Researcher: The target is an HPt domain-containing protein from Candidatus Wallbacteria, possibly just one domain of it: MTKKVLFDKIINMNEMKLCEINENIKHFDQPAFLEKLLGNRELFDELVGYACQQVPDELQNIKKACETKNAEKARNIAHKIKGTALNMCFGPFAELTIKFEETCGSDESAAYSLFSKMELEWKNIKAEIDRGSK

The starting design is a 77-residue minibinder: QSSKTFGEVLLEFLQRQVDRLGREGKLSEKAIRELRELLREGRRRIESKDADYPAVSSAIKEIVAKIEADIEEAKRQ

Predicted structure:
């Protein structure tokens, strides 16, 4: 490994570290989502309300699909949740949902472990929503 | 199951806004037709098979920006 390649590697690691310092763990990146909506606060509030009503129902429907071993249904619901999470800037939730969608048809035990983490992550998002509304 | 995707709900909220503004006389008939056509195209883009997240997010941003601009322009007339 040449000194130039090592130096570039160190610079890239430092850039990653600076990004991580600026990127606190955000369960719900509300500023990023509001920016996507061009600052439209009414639309922001309506879509947050939609997620608060729909995501718990969708998580319960995944649980039921897993209990009845319907991997196709579980995957389809997870795909919908993934779209919501990515568009609304639920970063960690999106990561868990992507992994669940990839796993649910091939490793039932791992998929259910991922699902349990999804349930916990939603509680983290809800807590940030409640805190941000004050 | 009748749960809707994020994109479907967003377009429904915007469709309702366009319809309300039309009933209130705050948009020209031409603007209403153009916005409805844009919303139909937006729905088609979102319903197209499993576009990756960047493509879906970009399409939603584009539609929101266009609709917000037309709504704001209508307020000035």
């Amino acid at each position: 490994m040449t000194k130039k390649v090592l130096f570039d590697k160190i610079i890239n690691m430092n850039e990653m570290k600076l990004c991580e310092i600026n990127e606190n763990i955000k369960h719900f990146d509300q500023p990023a989502f509001l920016e996507k909506l061009l600052g439209n606060r009414e639309l922001f509030d309506e879509l947050v309300g939609y997620a608060c009503q729909q995501v718990p129902d969708e998580l319960q429907n995944i649980k039921k699909a897993c209990e009845t071993k319907n991997a196709e249904k579980a995957r389809n619901i997870a795909h919908k949740i993934k779209g919501t999470a990515l568009n609304m800037c639920f970063g960690p939730f999106a990561e868990l949902t992507i992994k669940f969608e990839e796993t649910c048809g091939s490793d039932e035990s791992a998929a259910y472990s991922l699902f349990s983490k999804m349930e916990l992550e939603w509680k983290n998002i809800k807590a940030e929503i409640d805190r941000g509304s004050k | 199951q009748s749960s809707k995707t994020f994109g479907e709900v967003l377009l429904e909220f915007l469709q309702r806004q366009v319809d309300r503004l039309g009933r209130e006389g705050k948009l020209s008939e031409k603007a209403i037709r153009e916005l409805r056509e844009l919303l139909r195209e937006g729905r088609r883009r979102i319903e197209s098979k499993d576009a990756d997240y960047p493509a879906v997010s970009s399409a939603i941003k584009e539609i929101v920006a266009k609709i917000e601009a037309d709504i704001e322009e209508a307020k000035r007339q």

Where do they meet?

Modeller: At a mostly helical site. The binder's first helix lies against target Leu43, Leu47 and Tyr50, beside the acidic Glu42 and Glu46. Its third helix meets target Lys36, Leu38, Leu86 and Asn87, and its opening loop reaches target Lys80. All structures and binding effects here are computed, not measured.

Researcher: With that design as the baseline, can phenylalanine in place of Tyr53 be regarded as beneficial?

Modeller: No, it is predicted to be detrimental. In the binder's third helix, either ring rests against target Leu86 and Asn87. The substitution removes only a hydroxyl, and the unchanged contacts do not explain the loss.

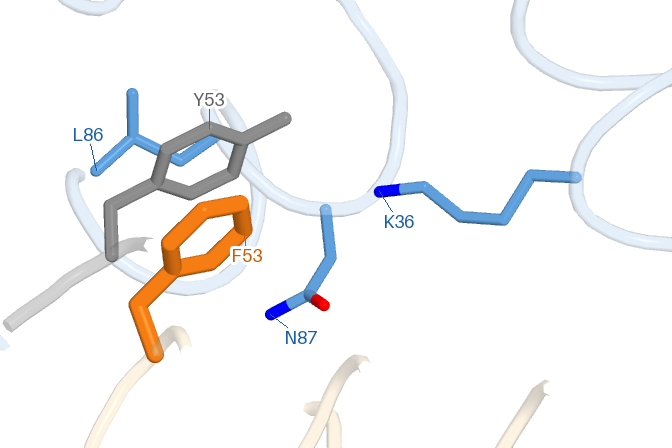
Phenylalanine in place of binder Tyr53, with the old side chain gray, the new one orange, and target Lys36, Leu86 and Asn87 blue. Each close-up shows one of several predicted models, with close polar atoms joined by dashes; the text goes by what most predictions agree on, which may be fewer bonds.

Researcher: Would proline in place of Tyr53 make binding weaker or stronger?

Modeller: Stronger, the predictions say, so this becomes the baseline. Proline keeps the contact with target Leu86 and gives up Asn87. Elsewhere, binder Phe13 now meets target Tyr50, binder Gln17 hydrogen-bonds to target Glu42, and binder Lys61 reaches target Leu38. A compact, rigid residue may let both helices settle more favorably.

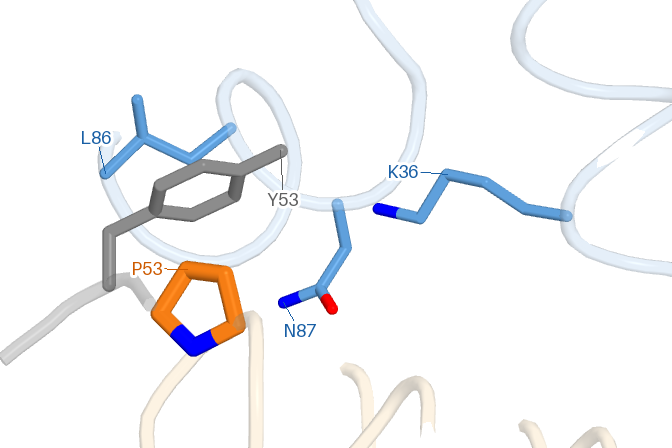
Proline in place of binder Tyr53, near target Lys36, Leu86 and Asn87.

Researcher: Suppose glycine goes in place of Ala31. What happens to binding?

Modeller: Predicted binding decreases. Neither residue at this binder position has a lasting contact with the target. Glycine makes a backbone more flexible, so it may destabilize the second helix and weaken the fold behind the interface.

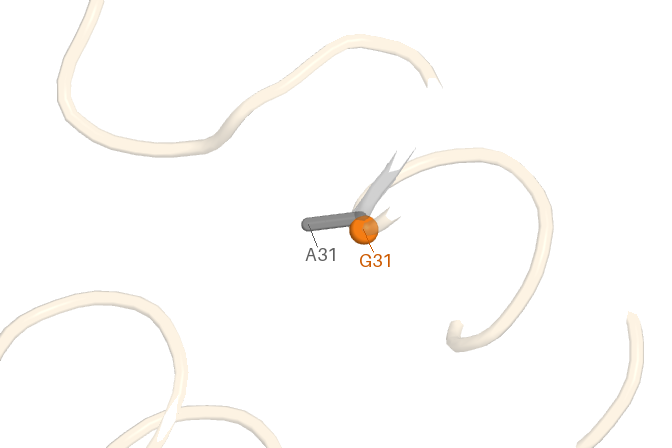
Glycine in place of binder Ala31, with the old binder laid onto the new pose and no target residue close enough to draw.

Researcher: Evaluate leucine in place of Ile60: better binder, worse, or equivalent?

Modeller: A far worse binder, as modelled. Ile60, in the third helix, rests against target Leu37, while leucine finds no steady partner and the pose shifts. Binder Phe6 gains a backbone hydrogen bond to target Tyr50 but loses target Thr84, and binder Phe13 and Leu14 come away from target Tyr50 and Leu43, respectively. Isoleucine and leucine are equally large and both nonpolar, so where the side chain branches probably matters for seating the helices.

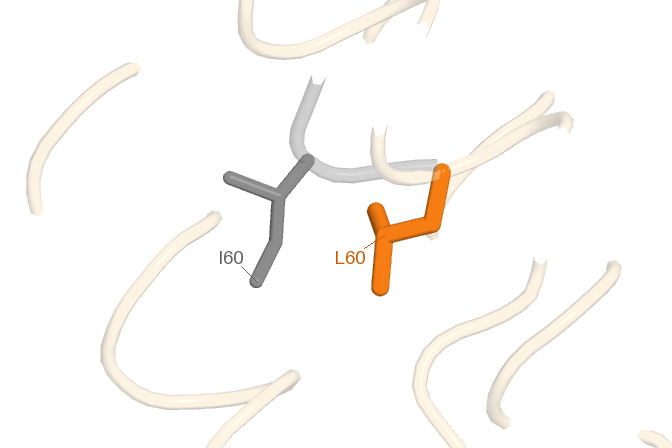
Leucine in place of binder Ile60, with the old binder superimposed on the new pose and no target residue within drawing range.

Researcher: Were the binder to carry alanine in place of Leu10, how would it fare?

Modeller: Far better, by prediction, and Ala10 joins Pro53 in the baseline. Leucine in this first-helix position touches target Leu43 and Leu47, alanine only Leu47. Backbone hydrogen bonds appear from binder Lys4 to target Lys80 and from binder Phe6 to target Tyr50. Binder Val9 gains target Leu47, though binder Phe13 loses target Leu47 and Tyr50. My inference is that a small, helix-friendly side chain lets the loop and the start of the helix fit more closely.

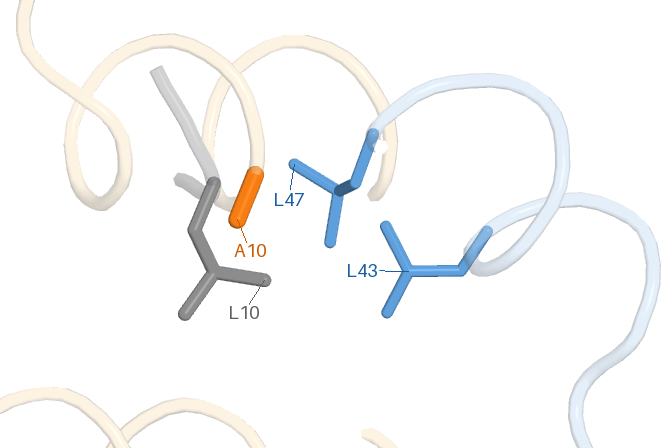
Alanine in place of binder Leu10, beside target Leu43 and Leu47.

Researcher: Is glutamate in place of Ser58 beneficial against this new baseline?

Modeller: No, it is predicted to be inconsequential. Neither side chain at this third-helix position holds on to the target, so the added charge has no evident partner there.

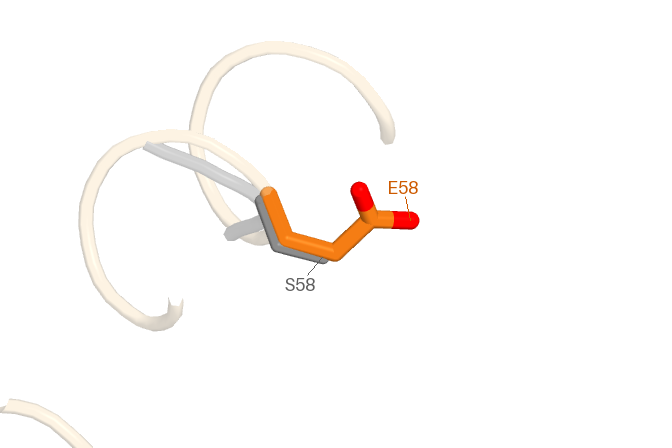
Glutamate in place of binder Ser58, with no target residue near enough to show.

Researcher: Would methionine in place of Phe6 weaken or strengthen binding?

Modeller: Probably neither; the predictions are roughly equal. Phe6, in the binder's first helix, nestles among target Phe33, Leu47, Tyr50, Asn87 and Met88. Methionine keeps all but Phe33, along with the backbone hydrogen bond to Tyr50. A flexible nonpolar chain apparently fills this space about as well as a ring.

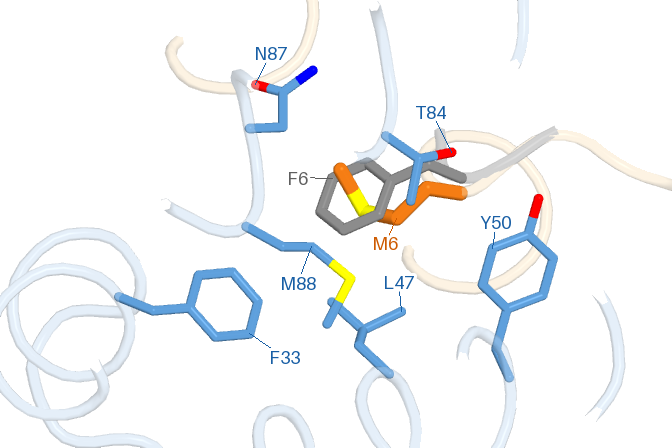
Methionine in place of binder Phe6, among target Phe33, Leu47, Tyr50, Thr84, Asn87 and Met88.

Researcher: What happens with glutamate in place of Asp19?

Modeller: Computed binding stays put. The substitution lengthens an acidic side chain on the first helix, and neither version steadily engages the target.

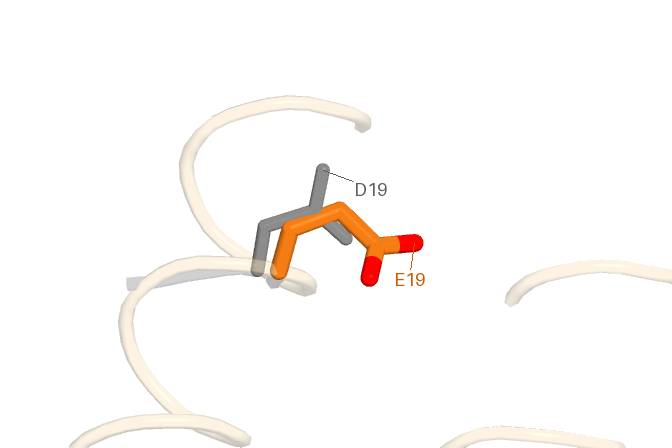
Glutamate in place of binder Asp19, with no target residue close enough to appear.

Researcher: How does aspartate in place of Ser3 rate: better, worse, or equivalent?

Modeller: Equivalent, as predicted. Ser3, in the binder's opening loop, hydrogen-bonds to target Gln54 and Lys80, whereas aspartate only grazes them. Those bonds may contribute little, or attraction to the lysine may offset their loss.

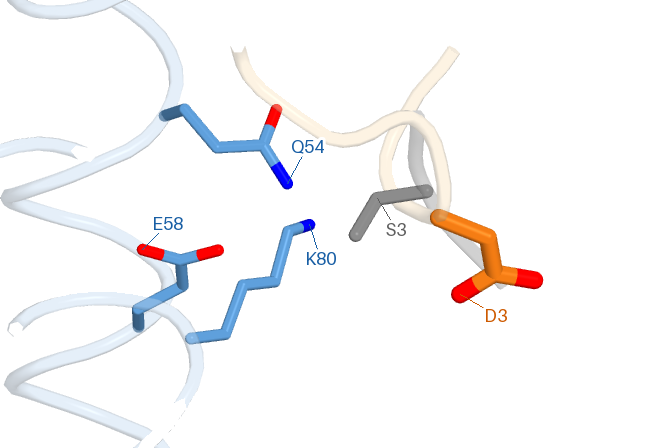
Aspartate in place of binder Ser3, near target Gln54, Glu58 and Lys80.

Researcher: How would a design with valine in place of Phe13 fare?

Modeller: It is expected to be on par with the baseline. The ring on the first helix lies across target Glu42, Leu43 and Glu46. Valine retains the latter two, and binder Gln17 now leans on target Glu42, perhaps covering for the smaller side chain.

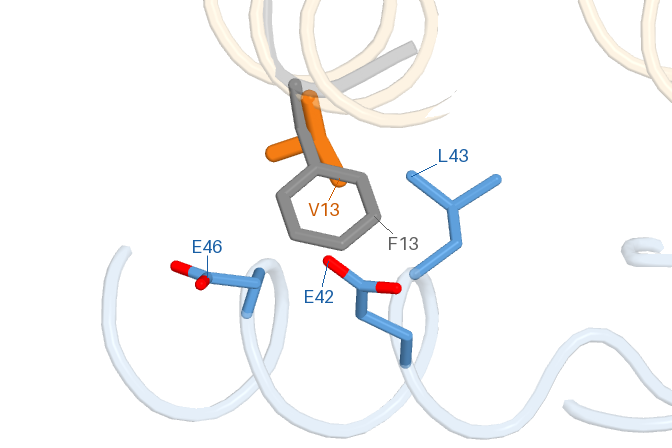
Valine in place of binder Phe13, beside target Glu42, Leu43 and Glu46.

Researcher: Does lysine in place of Arg20 help engage the target?

Modeller: No, its modelled effect is negligible. Arg20, on the binder's first helix, forms a salt bridge with target Glu42. Lysine keeps the charge but holds no contact, which suggests the bridge adds little.

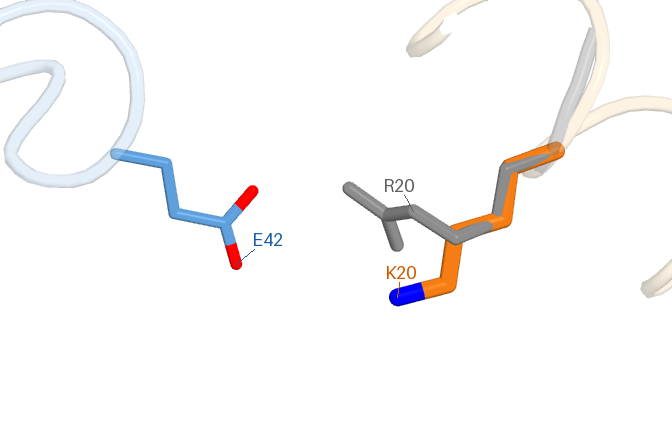
Lysine in place of binder Arg20, with target Glu42.

Researcher: Would phenylalanine in place of Ala65 give weaker or stronger binding?

Modeller: Roughly equal binding is predicted. Alanine, in the third helix, only brushes target Leu38, and phenylalanine packs against it. The two are chemically compatible, but the fuller contact brings no evident gain.

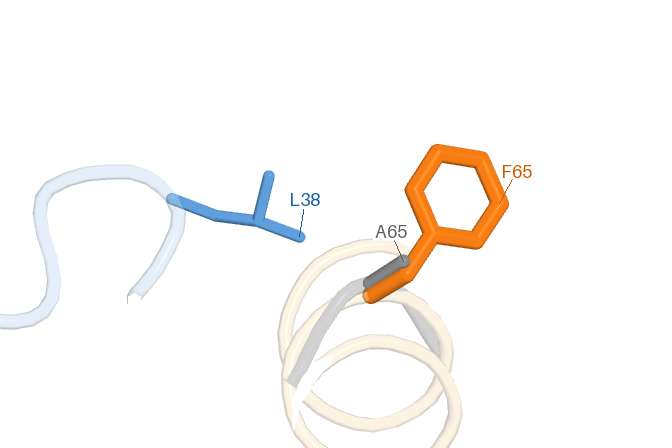
Phenylalanine in place of binder Ala65, next to target Leu38.

Researcher: Suppose glutamine goes in place of Arg20. What does binding do?

Modeller: It holds level in the predictions. The binder loses both the positive charge and the salt bridge to target Glu42, and glutamine makes no lasting contact instead. As with lysine, the pairing looks dispensable, perhaps because water competes well for these charges.

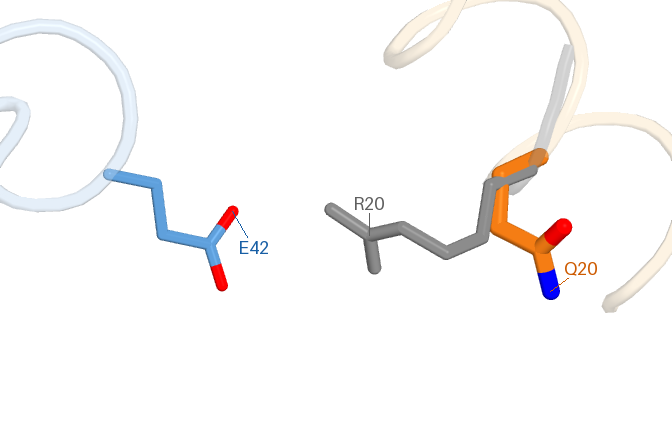
Glutamine in place of binder Arg20, with target Glu42.

Researcher: Evaluate arginine in place of Phe13 against the baseline.

Modeller: The predictions make it equivalent. Arginine lies along target Glu46 and forms a salt bridge with it, giving up the ring's contacts with target Glu42 and Leu43. Binder Arg16 loses its own bridge to that glutamate, so one ion pair may simply replace another. Binder Gln17 trades its hydrogen bond to target Glu42 for packing, binder Val56 gains target Asn87, and binder Val9 loses target Leu47.

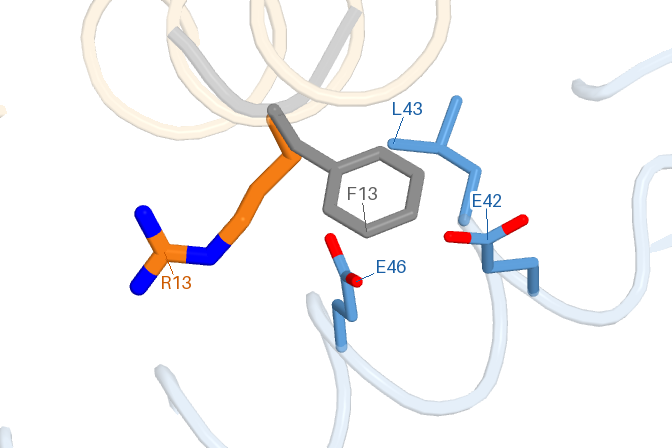
Arginine in place of binder Phe13, near target Glu42, Leu43 and Glu46.

Researcher: Were the binder to carry proline in place of Arg16, how would it do?

Modeller: Far worse than the baseline, by prediction. The salt bridge from this first-helix position to target Glu46 disappears. Binder Gln17 and Arg20 also lose their bonds to target Glu42, although binder Ser57 gains a hydrogen bond to target Asn87. Proline lacks the amide hydrogen needed within a helix, so it probably distorts this stretch.

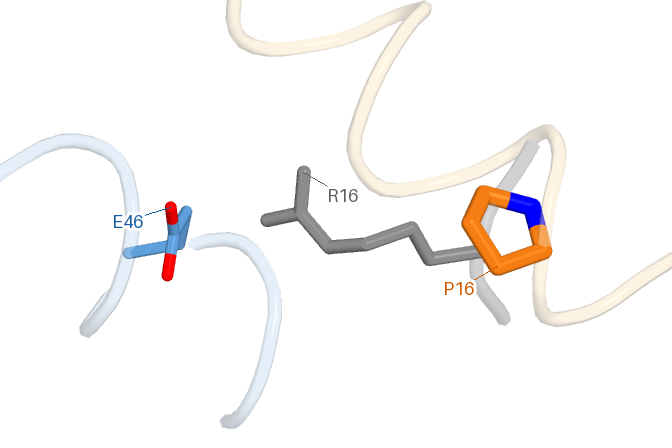
Proline in place of binder Arg16, with target Glu46.

Researcher: Can leucine in place of Phe13 be called beneficial?

Modeller: No, it makes no appreciable difference to predicted binding. Leucine keeps target Leu43 and Glu46 and exchanges Glu42 for Leu47. Binder Gln17 and Val56 gain packing against target Glu42 and Asn87, respectively. Against that, binder Phe6 loses its backbone bond to target Tyr50, binder Val9 leaves target Leu47, and binder Arg16 no longer bridges to target Glu46. These changes may cancel out.

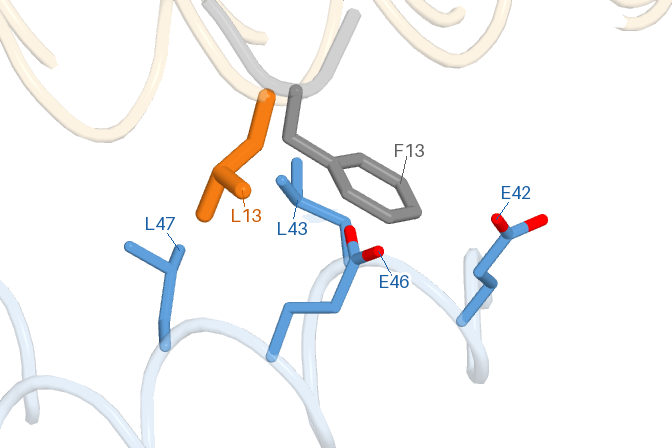
Leucine in place of binder Phe13, among target Glu42, Leu43, Glu46 and Leu47.

Researcher: Is binding weaker or stronger with glutamate in place of Arg16?

Modeller: Probably neither; the computed result is about the same. The salt bridge to target Glu46 is lost with no replacement, and the charge is reversed. Glutamate suits a helix, so this supports the inference that proline's penalty comes from the backbone more than from the missing bridge.

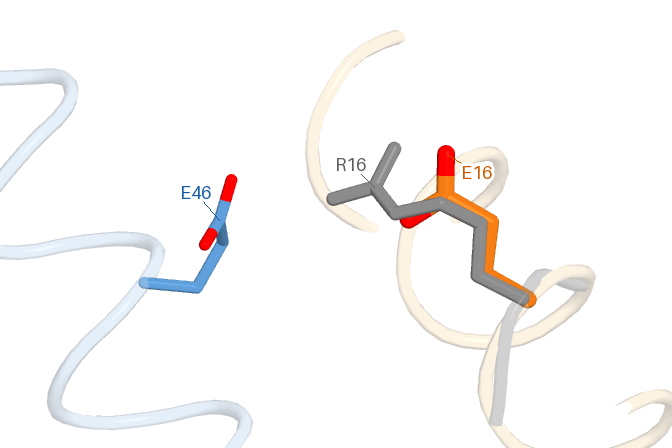
Glutamate in place of binder Arg16, with target Glu46.

Researcher: What happens to binding with glycine in place of Ser3?

Modeller: It is expected to stay put. Serine's hydrogen bonds to target Gln54 and Lys80 give way to a backbone bond to Lys80. This loop position seems able to manage without a side chain.

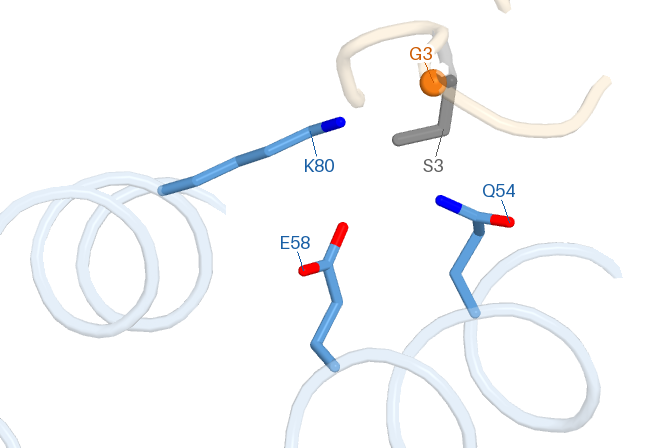
Glycine in place of binder Ser3, near target Gln54, Glu58 and Lys80.

Researcher: Is isoleucine in place of Val56 better, worse, or equivalent?

Modeller: Equivalent, as modelled. Both residues only skim target Asn87 from the third helix, so the extra carbon seems to find nothing to fill.

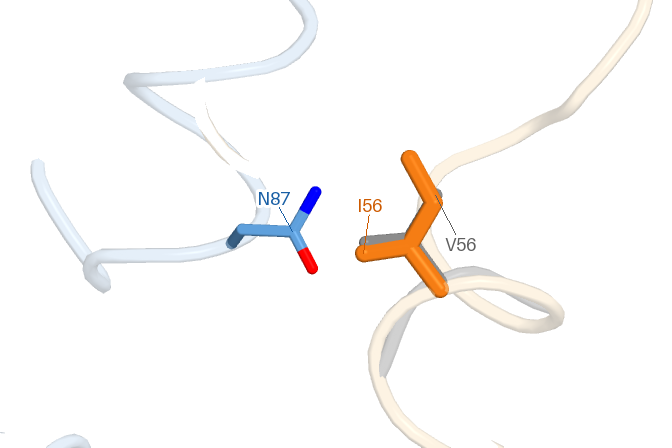
Isoleucine in place of binder Val56, beside target Asn87.

Researcher: Which design comes out best overall?

Modeller: The one carrying just proline in place of Tyr53 and alanine in place of Leu10. It is predicted to bind far better than the start, with a confidently modelled interface. Its sequence is: QSSKTFGEVALEFLQRQVDRLGREGKLSEKAIRELRELLREGRRRIESKDADPPAVSSAIKEIVAKIEADIEEAKRQ

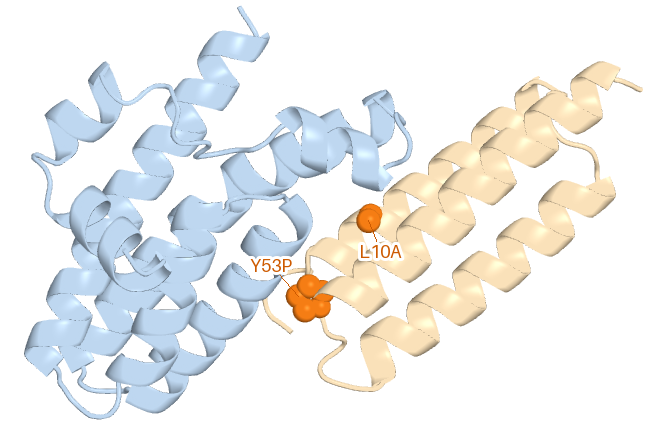
The whole final complex, with the target pale blue, the binder pale orange and the side chains that differ from the start as orange spheres.

Researcher: So what does this target want from a binder?

Modeller: The predictions favor a close nonpolar fit around target Leu43, Leu47 and Tyr50, supplied by binder Phe6, Val9, Ala10, Phe13 and Leu14. Position 6 does well with a large hydrophobic side chain, phenylalanine or methionine, while position 10 prefers small alanine to leucine. Position 13 also accepts valine, leucine or arginine. Backbone hydrogen bonds tie binder Lys4 to target Tyr50 and Lys80.

On the third helix, they favor proline at 53 against target Leu86 and isoleucine at 60, with binder Lys61 and Val64 covering target Leu38. Binder Ser3, Arg16 and Arg20 add polar contacts, but each can be replaced singly at little predicted cost. They disfavor phenylalanine at 53, leucine at 60, and residues likely to disturb a helix from within, namely proline at 16 and glycine at 31.